The target is a DUF503 domain-containing protein from Armatimonadota, or possibly one domain of it: MLIGALTVSYRLEGVETLKAKRQVVRGLLDSARNKFRIAAAEVEDLNLIGNVTLGFAAVSNDRRHLASLLQHLKEHLDSRMSYRITELREEVFEV

The starting binder is an antibody Fv: VH: EVQLVESGGGLVQPGGSLRLSCAASGFSITTANMVWVRQAPGKGLEWVAFISPVSGTTYYADTMKGRFTISRDNSKNTLYLQMNSLRAEDTAVYYCTRLTYTPYSEGVWGQGTLVTVSS VL: DIQMTQSPSSLSASVGDRVTITCSASSSIYDVYWYQQKPGKSPKPWIYRTNILQSGVPSRFSGSGSGTDFTLTISSLQPEDFATYYCQHDYGGKLTFGQGTKVEIK

The predicted pose of the binder on its target:
């Protein structure tokens, strides 16, 4: 069994409160969950206004299928032009 | 280990062109902000250009805009800086760096490559 | 654009001294990043997000600040700490460095 994990960090310009940040985060997580049926959460930086770190996880028996899913997820996340992705980390491991 | 190695520096005449390369190892250059920073002899650090992860959106310092182009070749894991219309004030050590905003990835700088613009 | 001003531009200090370097932004910013650079060497990441030490940075270093004013502090200066320190900020993909603070032996 393969687990694919993706961590994505954003820098949020023009967001001035934690409440406003949480609405942005909810939108990003919901969008990814709805399109990909994937596990998603904010995993770091929860109390920082200008930075967001989201985590995603998927399982598959097929390494090629998992790589394709993670690639499409990255492209989906990057289509959010209002918020700039600053860093990604991707891992695939066998369990 | 994560490494960045610049090359392509040298002596060039005013008005000339030069392409700098930055070979990355230990990570994919599409996963982080990749940046060129320069330092004139005896001076401070000056941002030159920046390319974002995934989409590769480019940003330039105002003084370089229109003369310098940042790009990357993902298959070679290599960052480039094309410098045109070079001037004496472009003389500097040019560094490439992986810019991170989190402690989860190590920020890395190359050793730098010297560009000298002189007749 | 946001301008970053470091103070002082240079300082002379003795081993064991407490040293404070400031970085002031022209308008409110989320955070700053600090770099250490020794002569002839590349800058090294030093402090992330105002107050998080890079791995391998001694605990005598600390960072603090918010809004427009940020500091790097060395509680007891050591011989290996004589270097130039830069603060940096990124907004909208535009990076701004402070002009640097050189810490020298008295």

The site spans strand residues (including Arg11, Glu44 and Thr86 to Arg89), loops (including Leu12 to Glu16, Asp45, Leu48 to Gly50, Arg84 and Ile85) and the helical Lys74, Glu75 and Asp78. Binder residues carry H: or L: for the heavy or light chain, target residues have no prefix, and numbering is sequential along each chain.

Every structure and outcome here is computed, and binding has never been measured. Each step is compared with the reference, the best design so far.

## Step 1

What does H:Val54Arg do?

It is predicted to be severely damaging. In CDR-H2, H:Val54 rests against Asp78 and Leu88, whereas the variant has no reliable pose. Arginine could in principle pair with Asp78, but it may be too long for this spot. The starting design remains the reference.

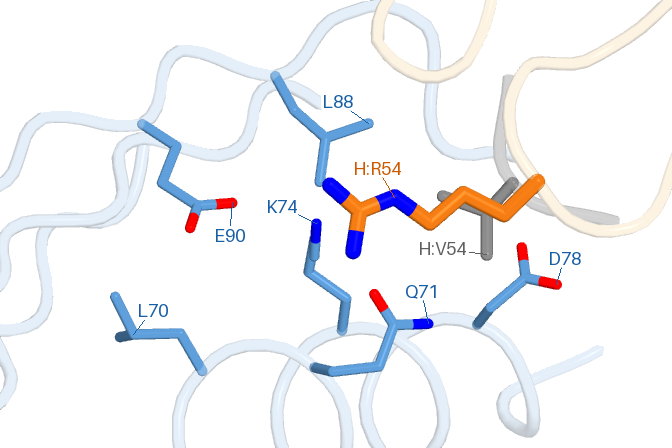
H:Val54Arg is overlaid on the reference pose near Lys74, Asp78 and Leu88, with the old side chain gray, the new one orange and the target blue. These views use one predicted model apiece and draw its polar contacts as dashes; the text counts only contacts that most of the models share.

## Step 2

How does H:Pro53Gln/H:Val54Tyr/L:Tyr30Asn fare?

It is expected to hurt badly and is dropped. In the reference, H:Pro53 lies against Ile85, Thr86 and Leu88, while L:Tyr30 in CDR-L1 hydrogen-bonds to the Leu12 and Val15 backbone and touches Ile49 and Gly50. These contacts and those of H:Val54 are all at stake, and no dependable pose shows which matters most.

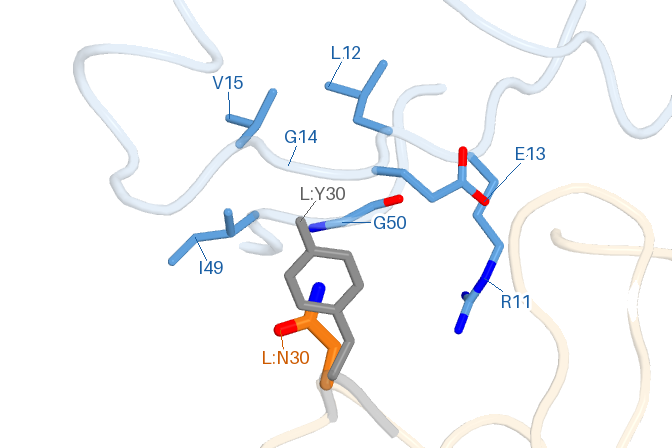
L:Tyr30Asn is overlaid on the reference pose beside Leu12, Val15, Ile49 and Gly50.

## Step 3

What follows from H:Pro53Asn/H:Tyr59Ala/L:Tyr91Leu?

Binding is predicted to be greatly impaired, so the reference stands. Besides the proline's contacts, the changes affect H:Tyr59, which grazes Arg84, and L:Tyr91 in CDR-L3, which leans on Glu13. Losing a rigid proline and two aromatic rings may loosen the fit, but the pose is uncertain and their effects cannot be separated.

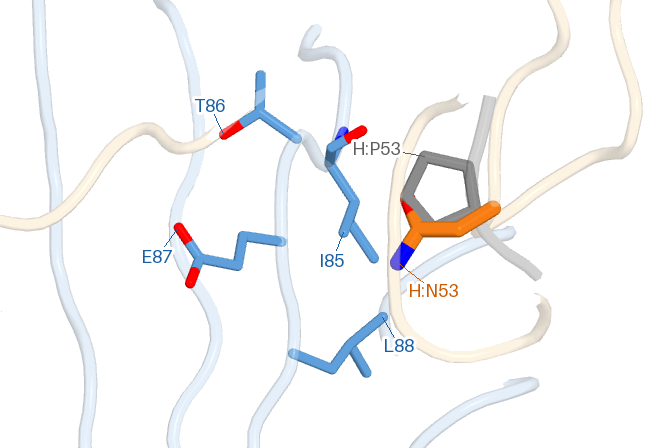
H:Pro53Asn is overlaid on the reference pose beside Ile85, Thr86 and Leu88.

## Step 4

What is the effect of H:Thr31Ile?

It is predicted to be tolerated, with no clear gain, and is not kept. In CDR-H1, H:Thr31 touches Leu88 and shares a backbone hydrogen bond with it. Isoleucine keeps only the packing. Meanwhile H:Val54 trades Leu88 for Lys74 and Glu75, and H:Pro53 loses Thr86. The gains and losses apparently balance.

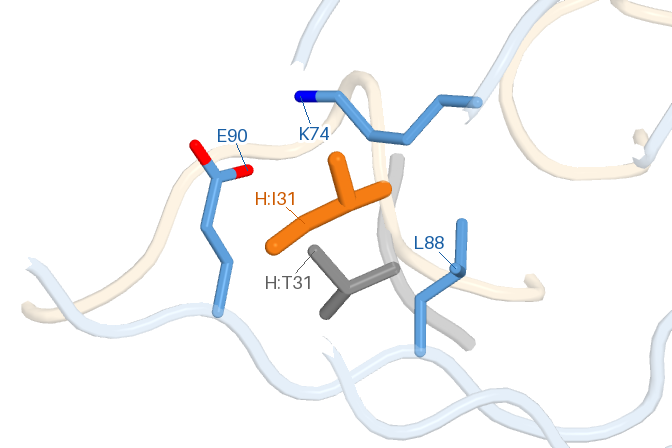
H:Thr31Ile is shown with Lys74, Leu88 and Glu90.

## Step 5

How does the design respond to H:Asn33Tyr?

The change is expected to hurt considerably and is discarded. H:Asn33 in CDR-H1 fits against Thr86, hydrogen-bonding to its backbone through both main chain and side chain. Tyrosine gives no trustworthy pose, probably because its ring cannot fit so close to the strand.

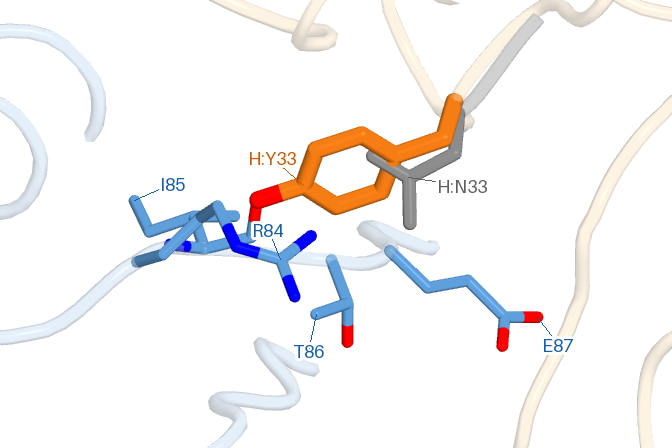
H:Asn33Tyr is overlaid on the reference pose beside Arg84, Ile85 and Thr86.

## Step 6

What happens with L:Asp31Tyr?

It is predicted to be highly damaging and is not adopted. L:Asp31 in CDR-L1 forms a salt bridge with Arg11, which a neutral tyrosine cannot make. The variant cannot be placed reliably, and lost charge, added bulk or both may be responsible.

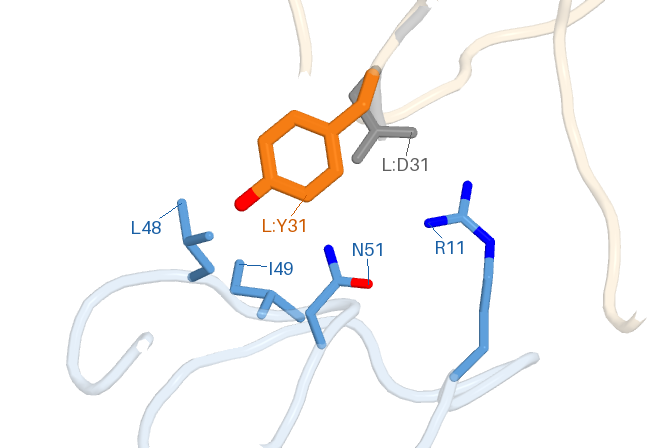
L:Asp31Tyr is overlaid on the reference pose near Arg11, Leu48 and Asn51.

## Step 7

Where does H:Tyr101Ile leave the design?

It is predicted to impair binding sharply, so tyrosine stays. H:Tyr101 in CDR-H3 lies against Arg11 and Thr86, while the variant's pose is unresolved. A flat aromatic ring can cover an arginine side chain, and the shorter, branched isoleucine probably cannot supply that surface.

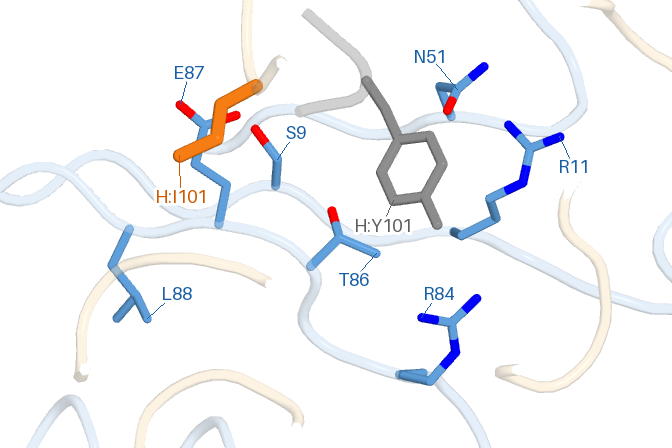
H:Tyr101Ile is overlaid on the reference pose near Arg11, Thr86 and Glu87.

## Step 8

What comes of H:Tyr104Asp/L:Tyr91Asn/L:Gly92Lys?

The set is expected to hurt greatly and is dropped. In the reference, H:Tyr104 in CDR-H3 hydrogen-bonds to Glu44 and Asp45 and touches Arg89. L:Tyr91 rests on Glu13, to which the L:Gly92 backbone hydrogen-bonds. An aspartate facing two acids could be repelled, but there is no credible pose and no change is tested alone.

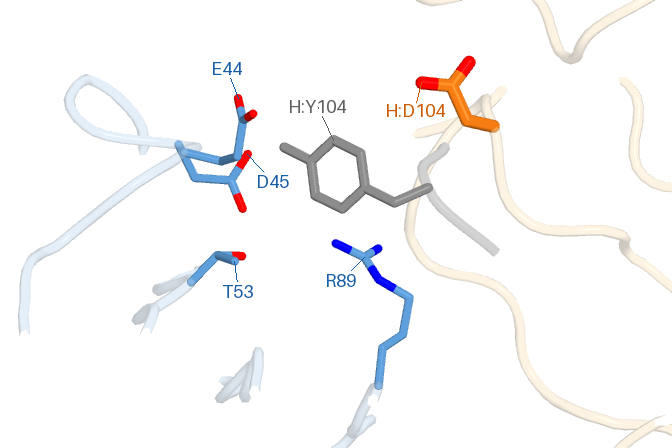
H:Tyr104Asp is overlaid on the reference pose beside Glu44, Asp45 and Arg89.

## Step 9

What does H:Asn33Asp do?

It is predicted to be strongly advantageous and becomes the reference. Aspartate keeps the main-chain hydrogen bond with Thr86, gives up asparagine's other contacts there and gains a salt bridge with Arg84. H:Pro53 and H:Val54 lose Leu88, and the valine now meets Lys74 and Glu75. The likely benefit is a complementary charge without the bulk that tyrosine brings.

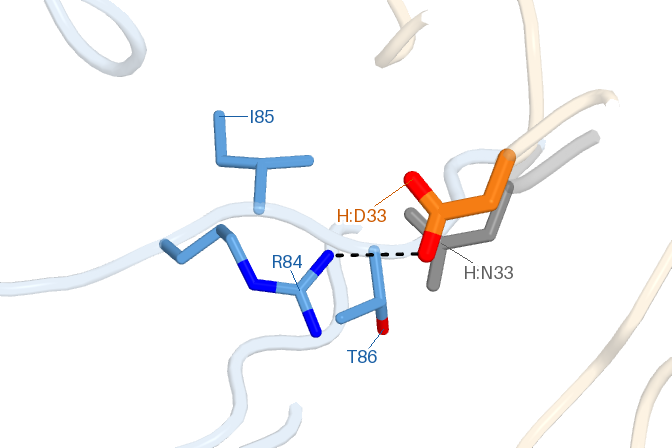
H:Asn33Asp is shown with Arg84, Ile85 and Thr86.

## Step 10

How does H:Ala32His/H:Ser55Tyr/L:Asp90Tyr fare?

It is predicted to be very damaging and is set aside. In the reference, H:Ala32 brushes Thr86 and Glu87, H:Ser55 hydrogen-bonds to Asp78 through backbone and side chain, and L:Asp90 contacts Arg11 and pairs with Arg84. Three new rings may crowd the interface, and a salt bridge is removed, though the uncertain pose leaves the cause open.

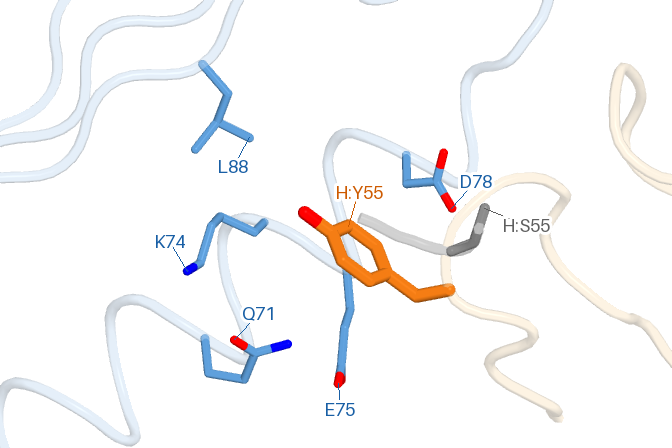
H:Ser55Tyr is shown near Lys74, Glu75 and Asp78.

## Step 11

What is the effect of H:Ile29Val/H:Thr57Lys/L:Asp90Glu?

It is predicted to improve binding, and all three changes enter the reference. Neither residue at H:29 contacts the target consistently. H:Lys57 just reaches Asp78 and Met81, where threonine has no lasting contact. In CDR-L3, L:Glu90 keeps aspartate's backbone hydrogen bond to Arg11 and salt bridge with Arg84, and adds a salt bridge with Arg11. Its longer reach is a plausible explanation, but the credit belongs to the set.

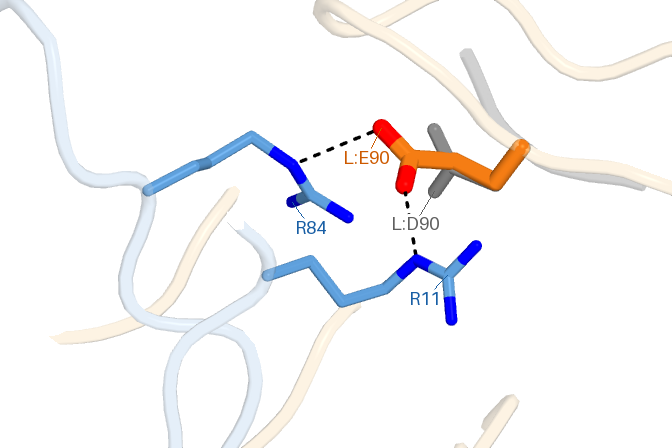
L:Asp90Glu is shown with Arg11 and Arg84.

## Step 12

What follows from H:Thr31Val/H:Asp33Tyr/L:Arg49His?

The combination is expected to hurt severely, and the reference is unchanged. It alters the Leu88 contact at H:31, removes the H:Asp33 salt bridge with Arg84, and replaces L:Arg49 in CDR-L2, which pairs with Asp45 and touches Leu48 and Asn51. No reliable pose emerges. Step 5 makes tyrosine at H:33 a suspect, without clearing the other changes.

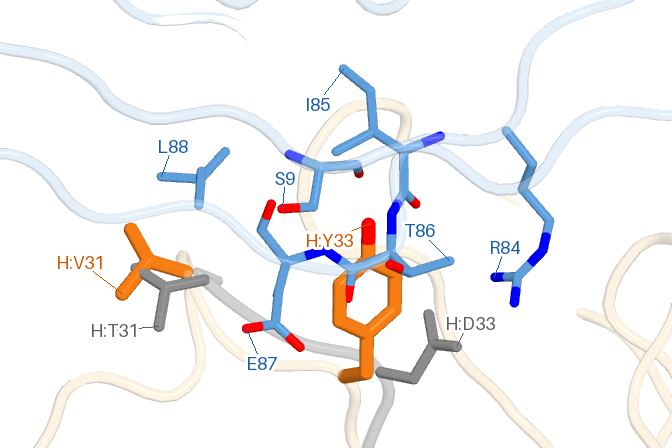
H:Asp33Tyr and H:Thr31Val are overlaid on the reference pose near Arg84, Thr86 and Leu88.

## Step 13

What happens with L:Tyr30Arg?

It is expected to help and becomes the reference. By this stage L:Tyr30 touches Gly50 and hydrogen-bonds only to the Val15 backbone. Arginine keeps both contacts and restores the bond to the Leu12 backbone. Its long side chain, tipped with several hydrogen-bond donors, probably suits this loop's carbonyl groups.

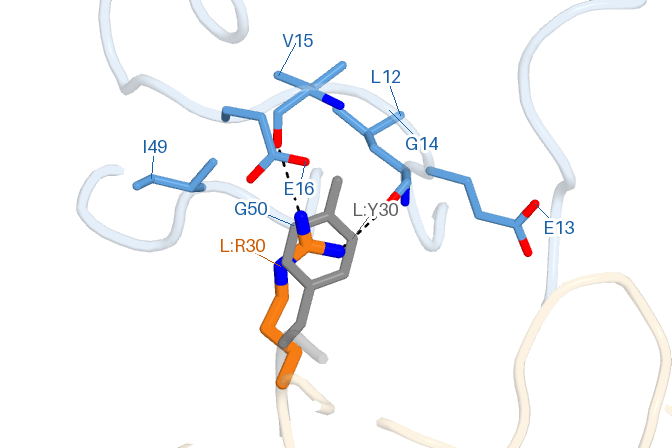
L:Tyr30Arg is shown with Leu12, Val15 and Gly50.

## Step 14

How does the design respond to L:Gly93Ala?

The change is predicted to be tolerated but essentially neutral, so glycine stays. L:Gly93 in CDR-L3 only grazes Glu13, and alanine adds an equally faint contact with Arg84. A methyl group seems to fit here while contributing little.

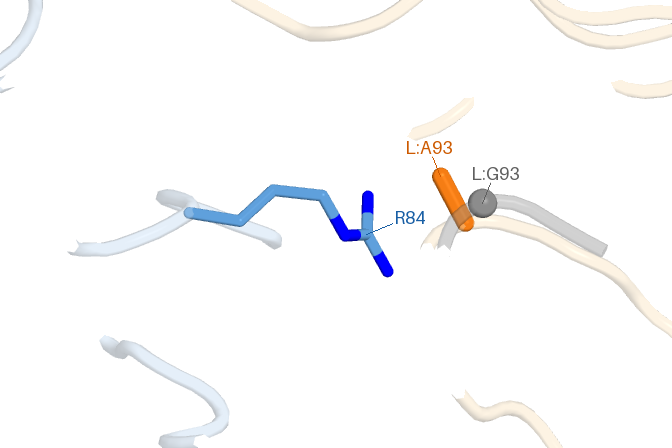
L:Gly93Ala is shown near Arg84.

## Step 15

What comes of L:Tyr91Trp?

It is predicted to impair binding substantially and is discarded. Tryptophan rests against Glu13 just as tyrosine does, so the contacts do not explain the loss.

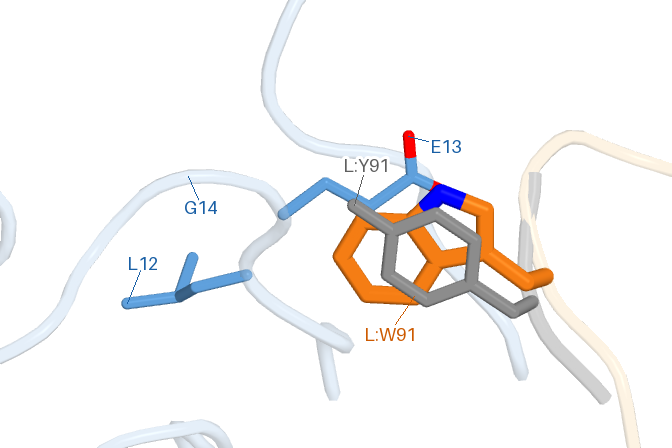
L:Tyr91Trp is shown with Leu12, Glu13 and Gly14.

## Step 16

What does H:Ser52Glu do?

It is predicted to be strongly damaging and is not kept. H:Ser52 in CDR-H2 makes only slight contact with Arg84. Glutamate packs against that arginine and forms a salt bridge, but also comes close to Asp78. Repulsion between the two acids may outweigh the new pairing.

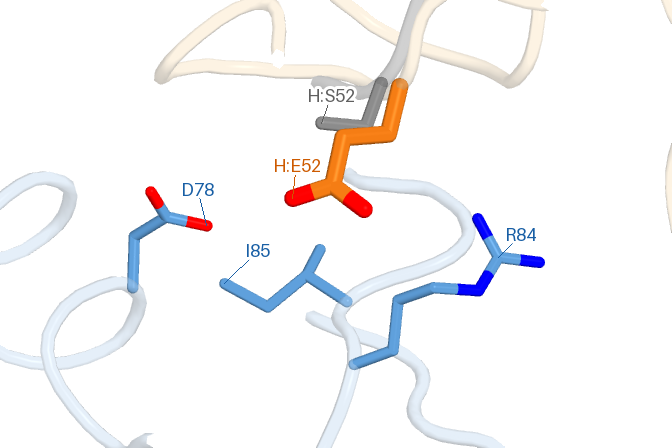
H:Ser52Glu is shown with Asp78, Arg84 and Ile85.

## What the target favors

The best design is the reference from step 13, carrying H:Ile29Val/H:Asn33Asp/H:Thr57Lys/L:Tyr30Arg/L:Asp90Glu. It has a confidently modelled interface and is predicted to bind far better than the starting design.

Its sequence is: VH: EVQLVESGGGLVQPGGSLRLSCAASGFSVTTADMVWVRQAPGKGLEWVAFISPVSGKTYYADTMKGRFTISRDNSKNTLYLQMNSLRAEDTAVYYCTRLTYTPYSEGVWGQGTLVTVSS VL: DIQMTQSPSSLSASVGDRVTITCSASSSIRDVYWYQQKPGKSPKPWIYRTNILQSGVPSRFSGSGSGTDFTLTISSLQPEDFATYYCQHEYGGKLTFGQGTKVEIK

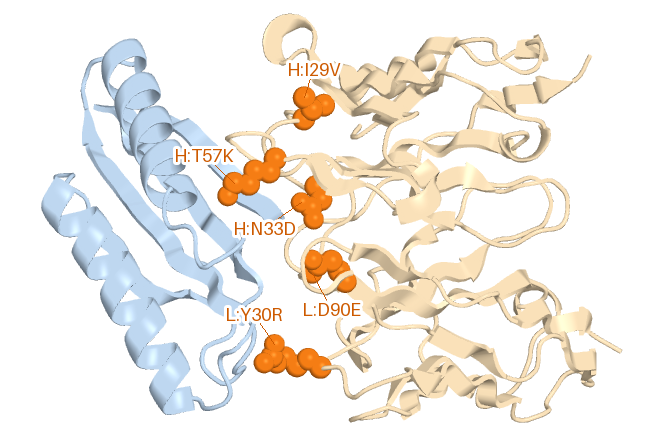
The whole final complex is shown with the target pale blue, the binder pale orange and the side chains that differ from the start as orange spheres.

The predictions favor well-placed acids around Arg11 and Arg84: aspartate at H:33 and L:31 and, on the evidence of a combined change, glutamate at L:90. They also favor arginine at L:30 for the Leu12 and Val15 backbone, and tyrosine at H:101 and L:91 against Arg11 and Glu13 respectively.

Compact residues line the strand and helix, with H:Thr31 at Leu88, H:Pro53 at Ile85 and Thr86, and H:Val54 and H:Ser55 at Asp78. H:Tyr104 and L:Arg49 engage Asp45, while H:Phe50 rests on Arg84 and H:Thr102 hydrogen-bonds to Glu87. Of these, only H:31 and H:54 are tested alone.

The predictions argue against bulky residues at H:33 and H:54, tyrosine at L:31, isoleucine at H:101 and tryptophan at L:91. They also disfavor glutamate at H:52, which suggests that an acid reaching for Arg84 should stay clear of Asp78.